# Mutating an antibody against the ribosomal silencing factor RsfS

The target is RsfS from Dictyoglomus, a bacterial factor that keeps the ribosomal subunits from joining. The binding site spans a largely hydrophobic strand surface and the helices and loops beside it.

Target sequence: MNFLESKEKALRIARIVLEKKAENVIIIDVSQIPGLTDYLVICTGLTNTQRKAIQRSVEEEMEKLGFTPRGIEGREGTGWTLLDYYDLIVHIFSPRAREFYDLESLYENVPKITEF

Starting antibody Fv: VH: EVQLVESGGGLVQPGGSLRLSCAASGFTFSLFPMNWVRQAPGKGLEWVGEIRSKSKKYTTHYAESVKGRFTISRDDSKNSLYLQMNSLKTEDTAVYYCARFVRYVLLALELGVNDDPWGQGTTVTVSS VL: DIVMTQTPLSLSVTPGQPASISCKSSQSLLNEFGINYLNWVLQKPGQSPQRLIYEASYRLSGVPDRFSGSGSGTDFTLKISRVEAEDVGVYYCMQSFSSSTFGQGTKLEIK

Predicted structure:
Amino acid sequence: MNFLESKEKALRIARIVLEKKAENVIIIDVSQIPGLTDYLVICTGLTNTQRKAIQRSVEEEMEKLGFTPRGIEGREGTGWTLLDYYDLIVHIFSPRAREFYDLESLYENVPKITEF
Amino acid sequence: EVQLVESGGGLVQPGGSLRLSCAASGFTFSLFPMNWVRQAPGKGLEWVGEIRSKSKKYTTHYAESVKGRFTISRDDSKNSLYLQMNSLKTEDTAVYYCARFVRYVLLALELGVNDDPWGQGTTVTVSS
Amino acid sequence: DIVMTQTPLSLSVTPGQPASISCKSSQSLLNEFGINYLNWVLQKPGQSPQRLIYEASYRLSGVPDRFSGSGSGTDFTLKISRVEAEDVGVYYCMQSFSSSTFGQGTKLEIK
Repeated sequence: MNFLESKEKALRIARIVLEKKAENVIIIDVSQIPGLTDYLVICTGLTNTQRKAIQRSVEEEMEKLGFTPRGIEGREGTGWTLLDYYDLIVHIFSPRAREFYDLESLYENVPKITEF
Repeated sequence: EVQLVESGGGLVQPGGSLRLSCAASGFTFSLFPMNWVRQAPGKGLEWVGEIRSKSKKYTTHYAESVKGRFTISRDDSKNSLYLQMNSLKTEDTAVYYCARFVRYVLLALELGVNDDPWGQGTTVTVSS
Repeated sequence: DIVMTQTPLSLSVTPGQPASISCKSSQSLLNEFGINYLNWVLQKPGQSPQRLIYEASYRLSGVPDRFSGSGSGTDFTLKISRVEAEDVGVYYCMQSFSSSTFGQGTKLEIK
């Protein structure tokens, strides 16, 4: 099974967060930028409870697919959680944290996927 | 390898002007804010100013001691940072460093920036 | 401007002994997202400055684990668990919350 391609993982995770009612889900293809990852999946959860539910769903699905995270970052109550899966990073923001970090402006000239 | 190299320092009279350059290599320059820091002879470090990335509209901020006299600019196509210094005073005599600062963990984790380059510095002497 | 105050301004340490440097800011450097905009910078004799610590406690690559940063809000500390000869230099705290400012510096010497 060739399910290990970075883009396919990003698409799968984007669908999972959408099923958990995450808002403004986008994928940013950073594969052409020197760095530690190839794809960013960015989403918004309105409450702490929802963001935790989104995180658990991503972790459960990636575990079923056989992927273990390199790291998880973010403090409770700060409005930001990062799941690092090597070639894919998932960002789960509150609305305020998403505006503050503004990764979309940072990567404004970088390809995005918004339909999945 | 990540490098920053300053140039353009020299001797200038009070009231004169000088333009410093900083050539960057080994990283995606356009993604990062850049800073100028100076050190007068025998003194501590003094932040001069910053210029933000394109995503932050190249916004600049300056120390009060240089505001209105110094202008920071950048050319992302040339990986270059500039400091235009006008109306120079003797107290502007210093070694001038350019530096890339990683501001928070998120960028370090995404972009893999585990070092924080500073240049070797370029000396500006303002005297008669 | 945010004023950064370091203590002590000079420190003479026997090799192998610990060292501790305090930094206080005139206002909180902690934002609502849990980021402390506090950095530690070292300038070794005859060298360009190098940042050691960002976000109060994160070491940059190549910085030995004998260096540790701690604190939050207005009070921050840099500790060196076992000072070595190569640690001599001037240590600065630097806020990057609003228009960066440096502390006065702490000169570390070996006895």

Residues are numbered sequentially along each chain. All structures and binding effects here are predicted by computation, and none is measured. Each round is compared with the reference, the best design so far.

## Round 1: heavy-chain L31F

Taken on its own, L31F is predicted to favor binding, and it joins the reference. In CDR-H1, leucine touches target L106, whereas phenylalanine also reaches I33 and Y107. The larger ring probably covers this hydrophobic patch more fully.

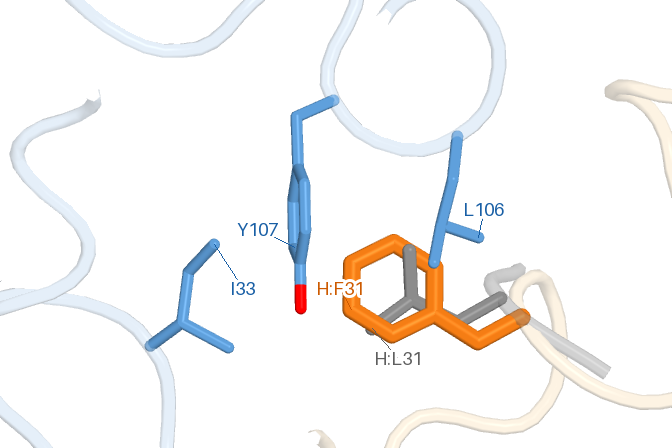
Heavy-chain L31F, with the old side chain in gray, the new one in orange, and target I33, L106 and Y107 in blue. The close-ups each come from a single predicted structure, whose polar contacts are dashed; the description keeps to bonds found in a majority of the models.

## Round 2: heavy-chain E110L

Consider E110L: predicted affinity falls, so glutamate stays. This CDR-H3 glutamate rests against target L40 and Y107 and hydrogen-bonds to H91 and Y107. Leucine contacts target L40 and L103 but makes neither bond, and heavy-chain L109 loses target L82. Hydrophobic contact alone seems a poor substitute for polar bonding here.

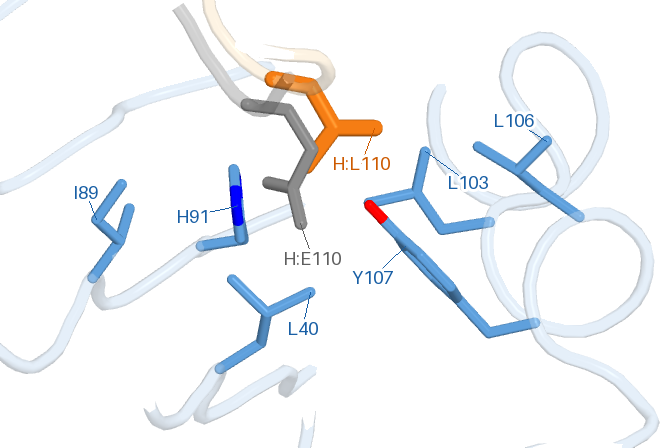
Heavy-chain E110L among target L40, H91, L103 and Y107.

## Round 3: light-chain E32W

Computed against the reference, E32W is strongly negative for binding and is dropped. The CDR-L1 glutamate forms a salt bridge with target R96. Tryptophan cannot be placed reliably, so its contacts are unknown, but losing the charge pair is a likely cost.

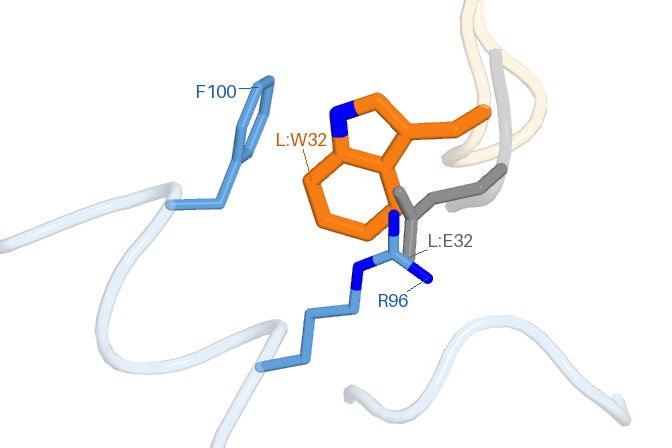
Light-chain E32W with target R96 and F100.

## Round 4: heavy-chain L106I

L106I makes the modelled interaction neither stronger nor weaker, so leucine stays. From CDR-H3, both isomers nestle among target W80, H91, F93, Y101 and L103. This largely aromatic pocket apparently accepts either branching pattern.

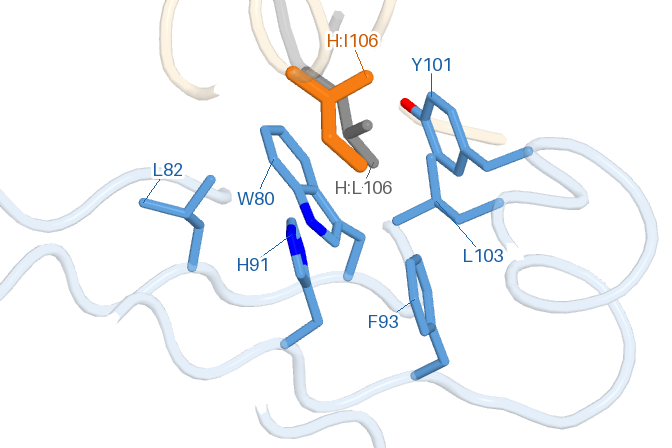
Heavy-chain L106I among target W80, H91, F93, Y101 and L103.

## Round 5: light-chain G34E

By itself, G34E appears binding-neutral in the prediction and is not kept. The CDR-L1 glycine grazes target R75 and T78. Glutamate lies against T78 but forms no salt bridge with R75, which may be why its charge adds little.

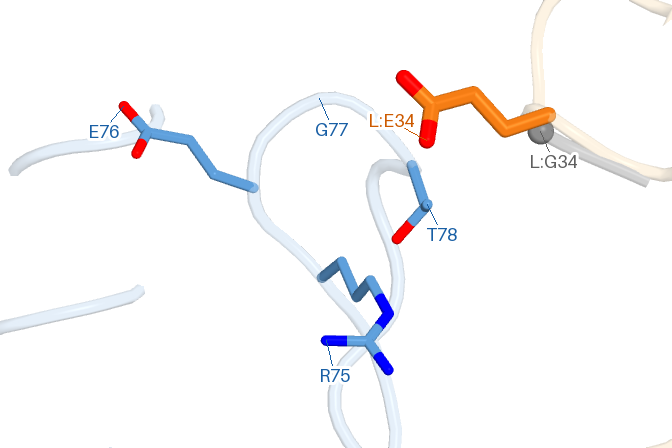
Light-chain G34E beside target R75 and T78.

## Round 6: light-chain Y58L

Consider Y58L: expected affinity drops sharply, and the reference stands. The CDR-L2 tyrosine only brushes target E73, and leucine has no lasting target contact. Light-chain F33 gains target T78, while light-chain I35 loses target F100. These small changes do not explain so large a penalty.

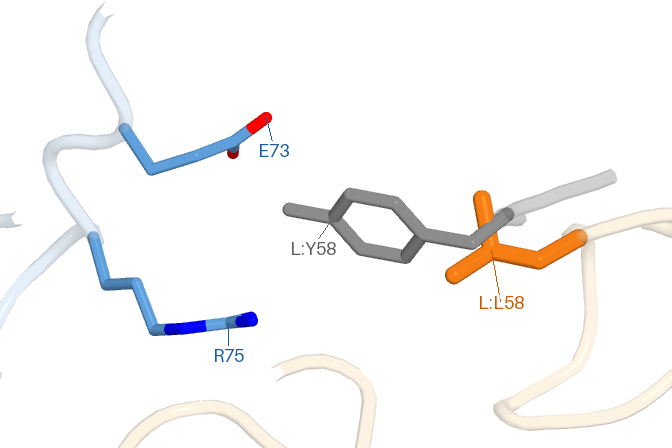
Light-chain Y58L with target E73 and R75.

## Round 7: heavy-chain L109K

The computed outcome of L109K is flat for binding, so leucine remains. This CDR-H3 residue contacts target E73 and L82. Lysine gives up L82 and adds a salt bridge to E73.

Its neighbors adjust too: heavy-chain L106 trades target H91, F93 and Y101 for E73 and G74, and heavy-chain E110 settles against target H91. The new charge pair plausibly just offsets the lost packing.

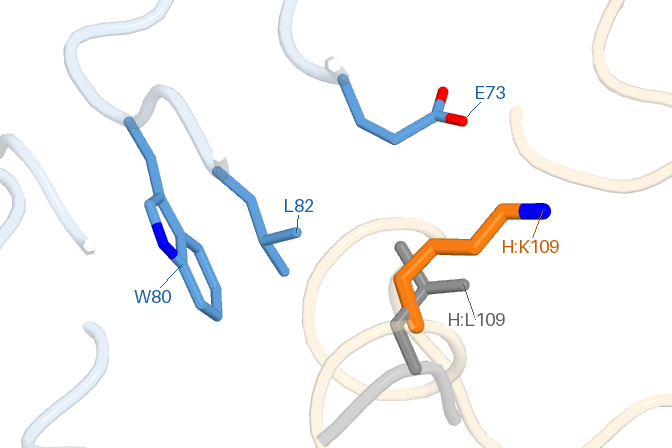
Heavy-chain L109K with target E73, W80 and L82.

## Round 8: heavy-chain Y104R

Relative to the reference, Y104R weakens the predicted interaction and is set aside. The CDR-H3 tyrosine lies against target F100 and Y101. Arginine hydrogen-bonds to the backbone of both but packs only against Y101, suggesting that contact with both rings is worth more than those bonds.

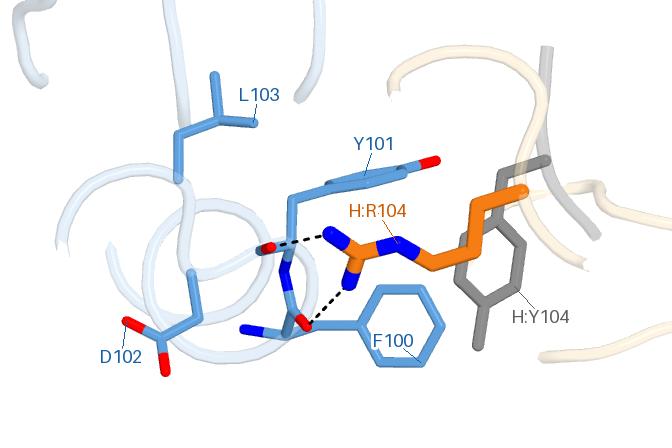
Heavy-chain Y104R beside target F100 and Y101.

## Round 9: heavy-chain L109P

Taken alone, L109P is predicted to disfavor binding strongly and is discarded. Proline keeps target L82 but loses E73, and the antibody shifts on the target. Heavy-chain L106 loses target H91, F93 and L103.

Heavy-chain K56 gains a salt bridge to target D102, heavy-chain E110 meets target I89, and light-chain Y58 meets target R75, but these do not compensate. Proline's constrained backbone probably distorts CDR-H3.

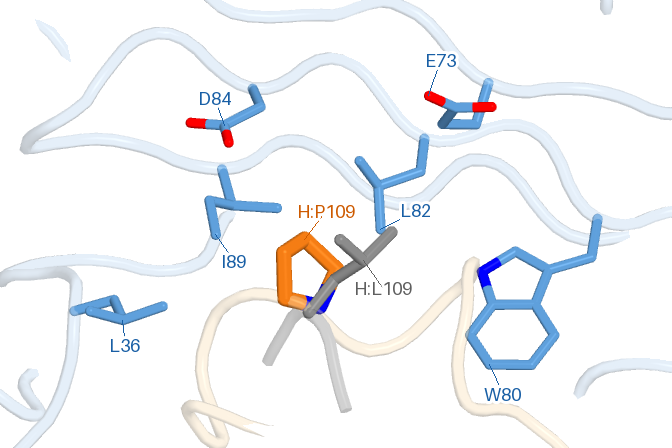
Heavy-chain L109P with target E73, W80, L82 and I89.

## Round 10: light-chain Y58F

Consider Y58F: modelled affinity is neither raised nor lowered, and tyrosine stays. Phenylalanine gives up the faint touch on target E73 and holds no stable target contact. Since leucine here is costly, the ring seems to matter more than the hydroxyl.

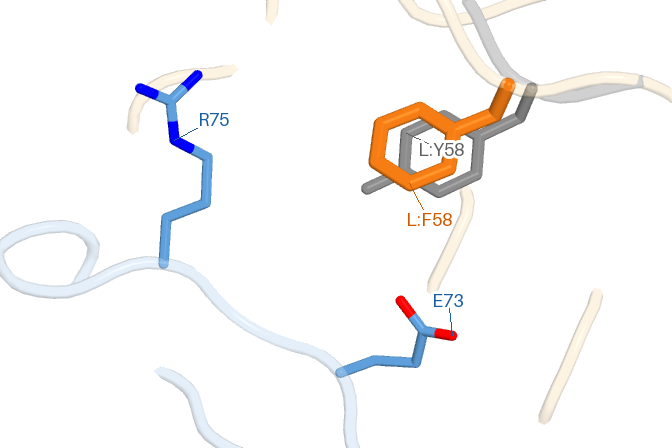
Light-chain Y58F with target E73 and R75.

## Round 11: heavy-chain Y104W

Computed against the reference, Y104W comes out about level and is not adopted. Tryptophan, like tyrosine, leans on target F100 and Y101. Together with the arginine result, this suggests a preference for an aromatic face, with some freedom in size.

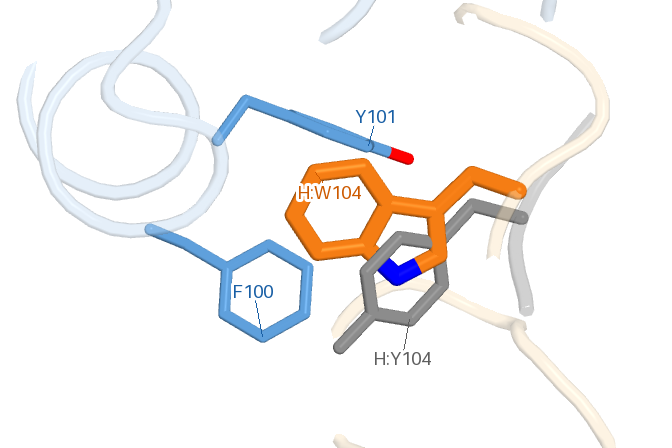
Heavy-chain Y104W beside target F100 and Y101.

## Round 12: light-chain Y58G

Y58G makes the predicted interaction weaker, so tyrosine is retained. Glycine has no persistent target contact in place of the glancing one with E73. Heavy-chain L106 loses target H91, F93 and Y101, while heavy-chain E110 gains target I89. The ring may support CDR-H3 indirectly, though the contacts leave open why glycine costs less than leucine.

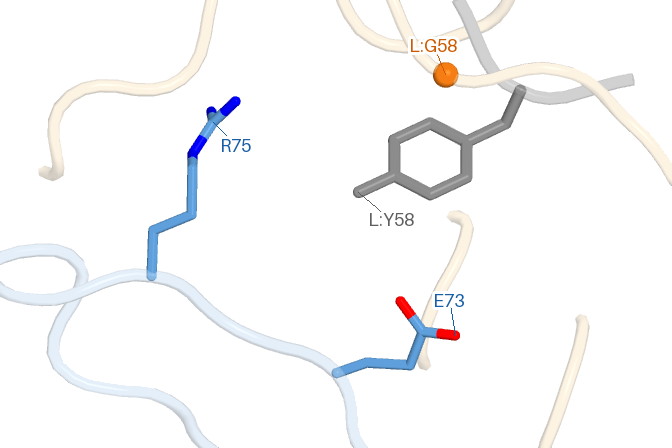
Light-chain Y58G with target E73 and R75.

## Round 13: heavy-chain E110V

On its own, E110V is expected to disfavor binding and is left out. Valine touches target L103 and Y107 and makes a backbone hydrogen bond with Y107, but lacks glutamate's contact with L40 and bond to H91. Heavy-chain L106 also loses target L103. As with leucine, the missing bond to H91 is a plausible cause.

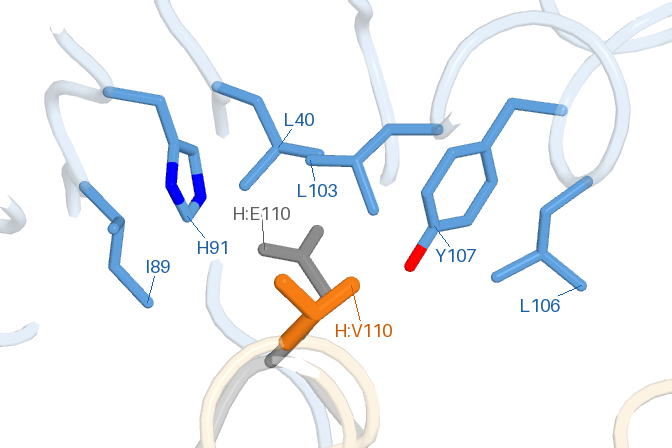
Heavy-chain E110V among target L40, H91, L103 and Y107.

## Round 14: heavy-chain T28I

Consider T28I: predicted affinity rises, and the mutation joins heavy-chain L31F in the reference. The CDR-H1 threonine skims target P34, and isoleucine skims both I33 and P34. A nonpolar side chain may suit this hydrophobic loop, although such faint contacts explain little.

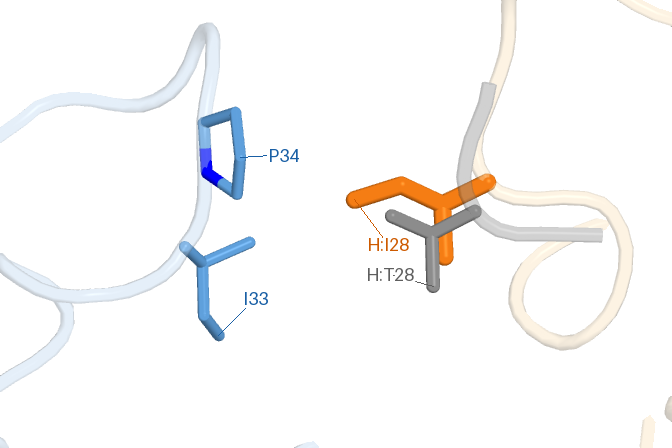
Heavy-chain T28I beside target I33 and P34.

## Round 15: heavy-chain K56I

The computed outcome of K56I is strongly negative for binding, so lysine stays. This CDR-H2 residue hydrogen-bonds to the backbone of target F100. Isoleucine's side chain cannot donate such a bond, which may account for the loss, but its placement is too uncertain to confirm this.

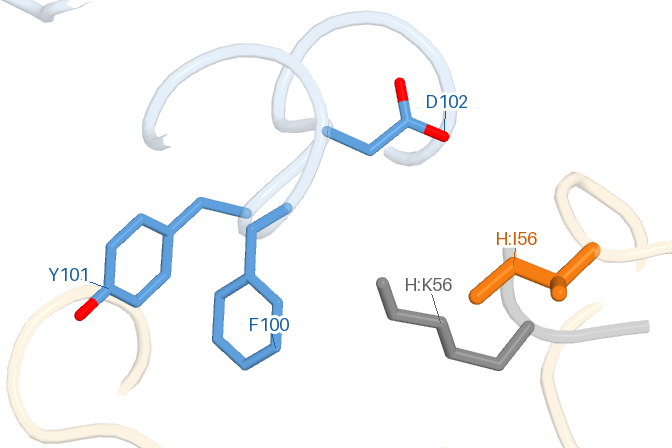
Heavy-chain K56I with target F100, Y101 and D102.

## Round 16: heavy-chain E110T

Relative to the reference, E110T makes the predicted interaction much stronger and is carried forward. Threonine gives up target Y107 but keeps the L40 contact and the hydrogen bond to H91, against which it now also packs. Heavy-chain L111 gains contact with target L106.

Valine has nearly the same shape yet lowers predicted affinity, which points to threonine's hydroxyl. It probably satisfies target H91 without the cost of burying glutamate's charge.

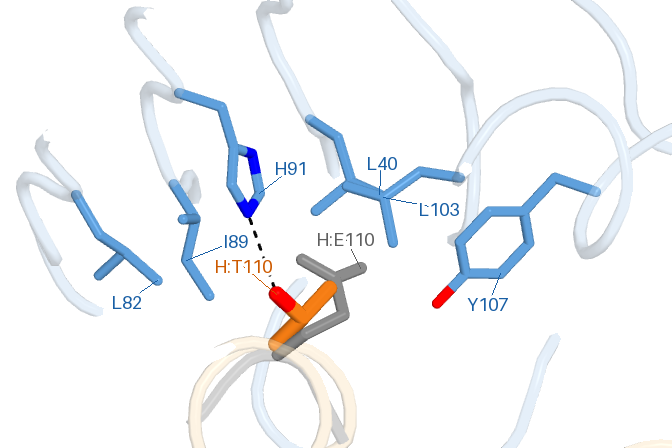
Heavy-chain E110T among target L40, H91 and Y107.

## The resulting design

The best design carries heavy-chain T28I+L31F+E110T. It is predicted to bind far better than the start, and its interface is modelled with confidence.

Final sequence: VH: EVQLVESGGGLVQPGGSLRLSCAASGFIFSFFPMNWVRQAPGKGLEWVGEIRSKSKKYTTHYAESVKGRFTISRDDSKNSLYLQMNSLKTEDTAVYYCARFVRYVLLALTLGVNDDPWGQGTTVTVSS VL: DIVMTQTPLSLSVTPGQPASISCKSSQSLLNEFGINYLNWVLQKPGQSPQRLIYEASYRLSGVPDRFSGSGSGTDFTLKISRVEAEDVGVYYCMQSFSSSTFGQGTKLEIK

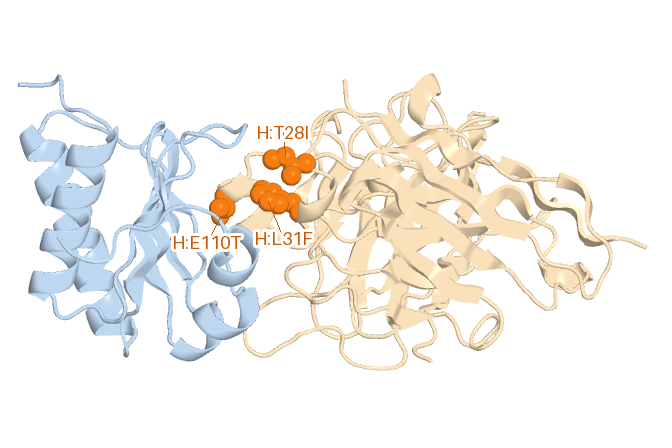
The final complex, with the target in pale blue, the antibody in pale orange, and the side chains of heavy-chain T28I+L31F+E110T as orange spheres.

## What RsfS wants from a binder

The predictions favor a hydrophobic CDR-H3 with a small polar anchor. On the heavy chain, that means threonine at 110 to bond with target H91, leucine or isoleucine at 106 for the aromatic pocket, and tyrosine or tryptophan at 104 against target F100 and Y101. Heavy-chain 109 accepts leucine or lysine. In CDR-H1, phenylalanine at 31 and isoleucine at 28 suit the patch around target I33.

They also favor keeping light-chain E32 for target R96, heavy-chain K56 for the backbone of target F100, and an aromatic ring at light-chain 58, despite its scant contact. The predicted choices to avoid are leucine or valine at heavy-chain 110, proline at heavy-chain 109, arginine at heavy-chain 104, loss of the light-chain 58 ring, and hydrophobic replacements for light-chain E32 or heavy-chain K56.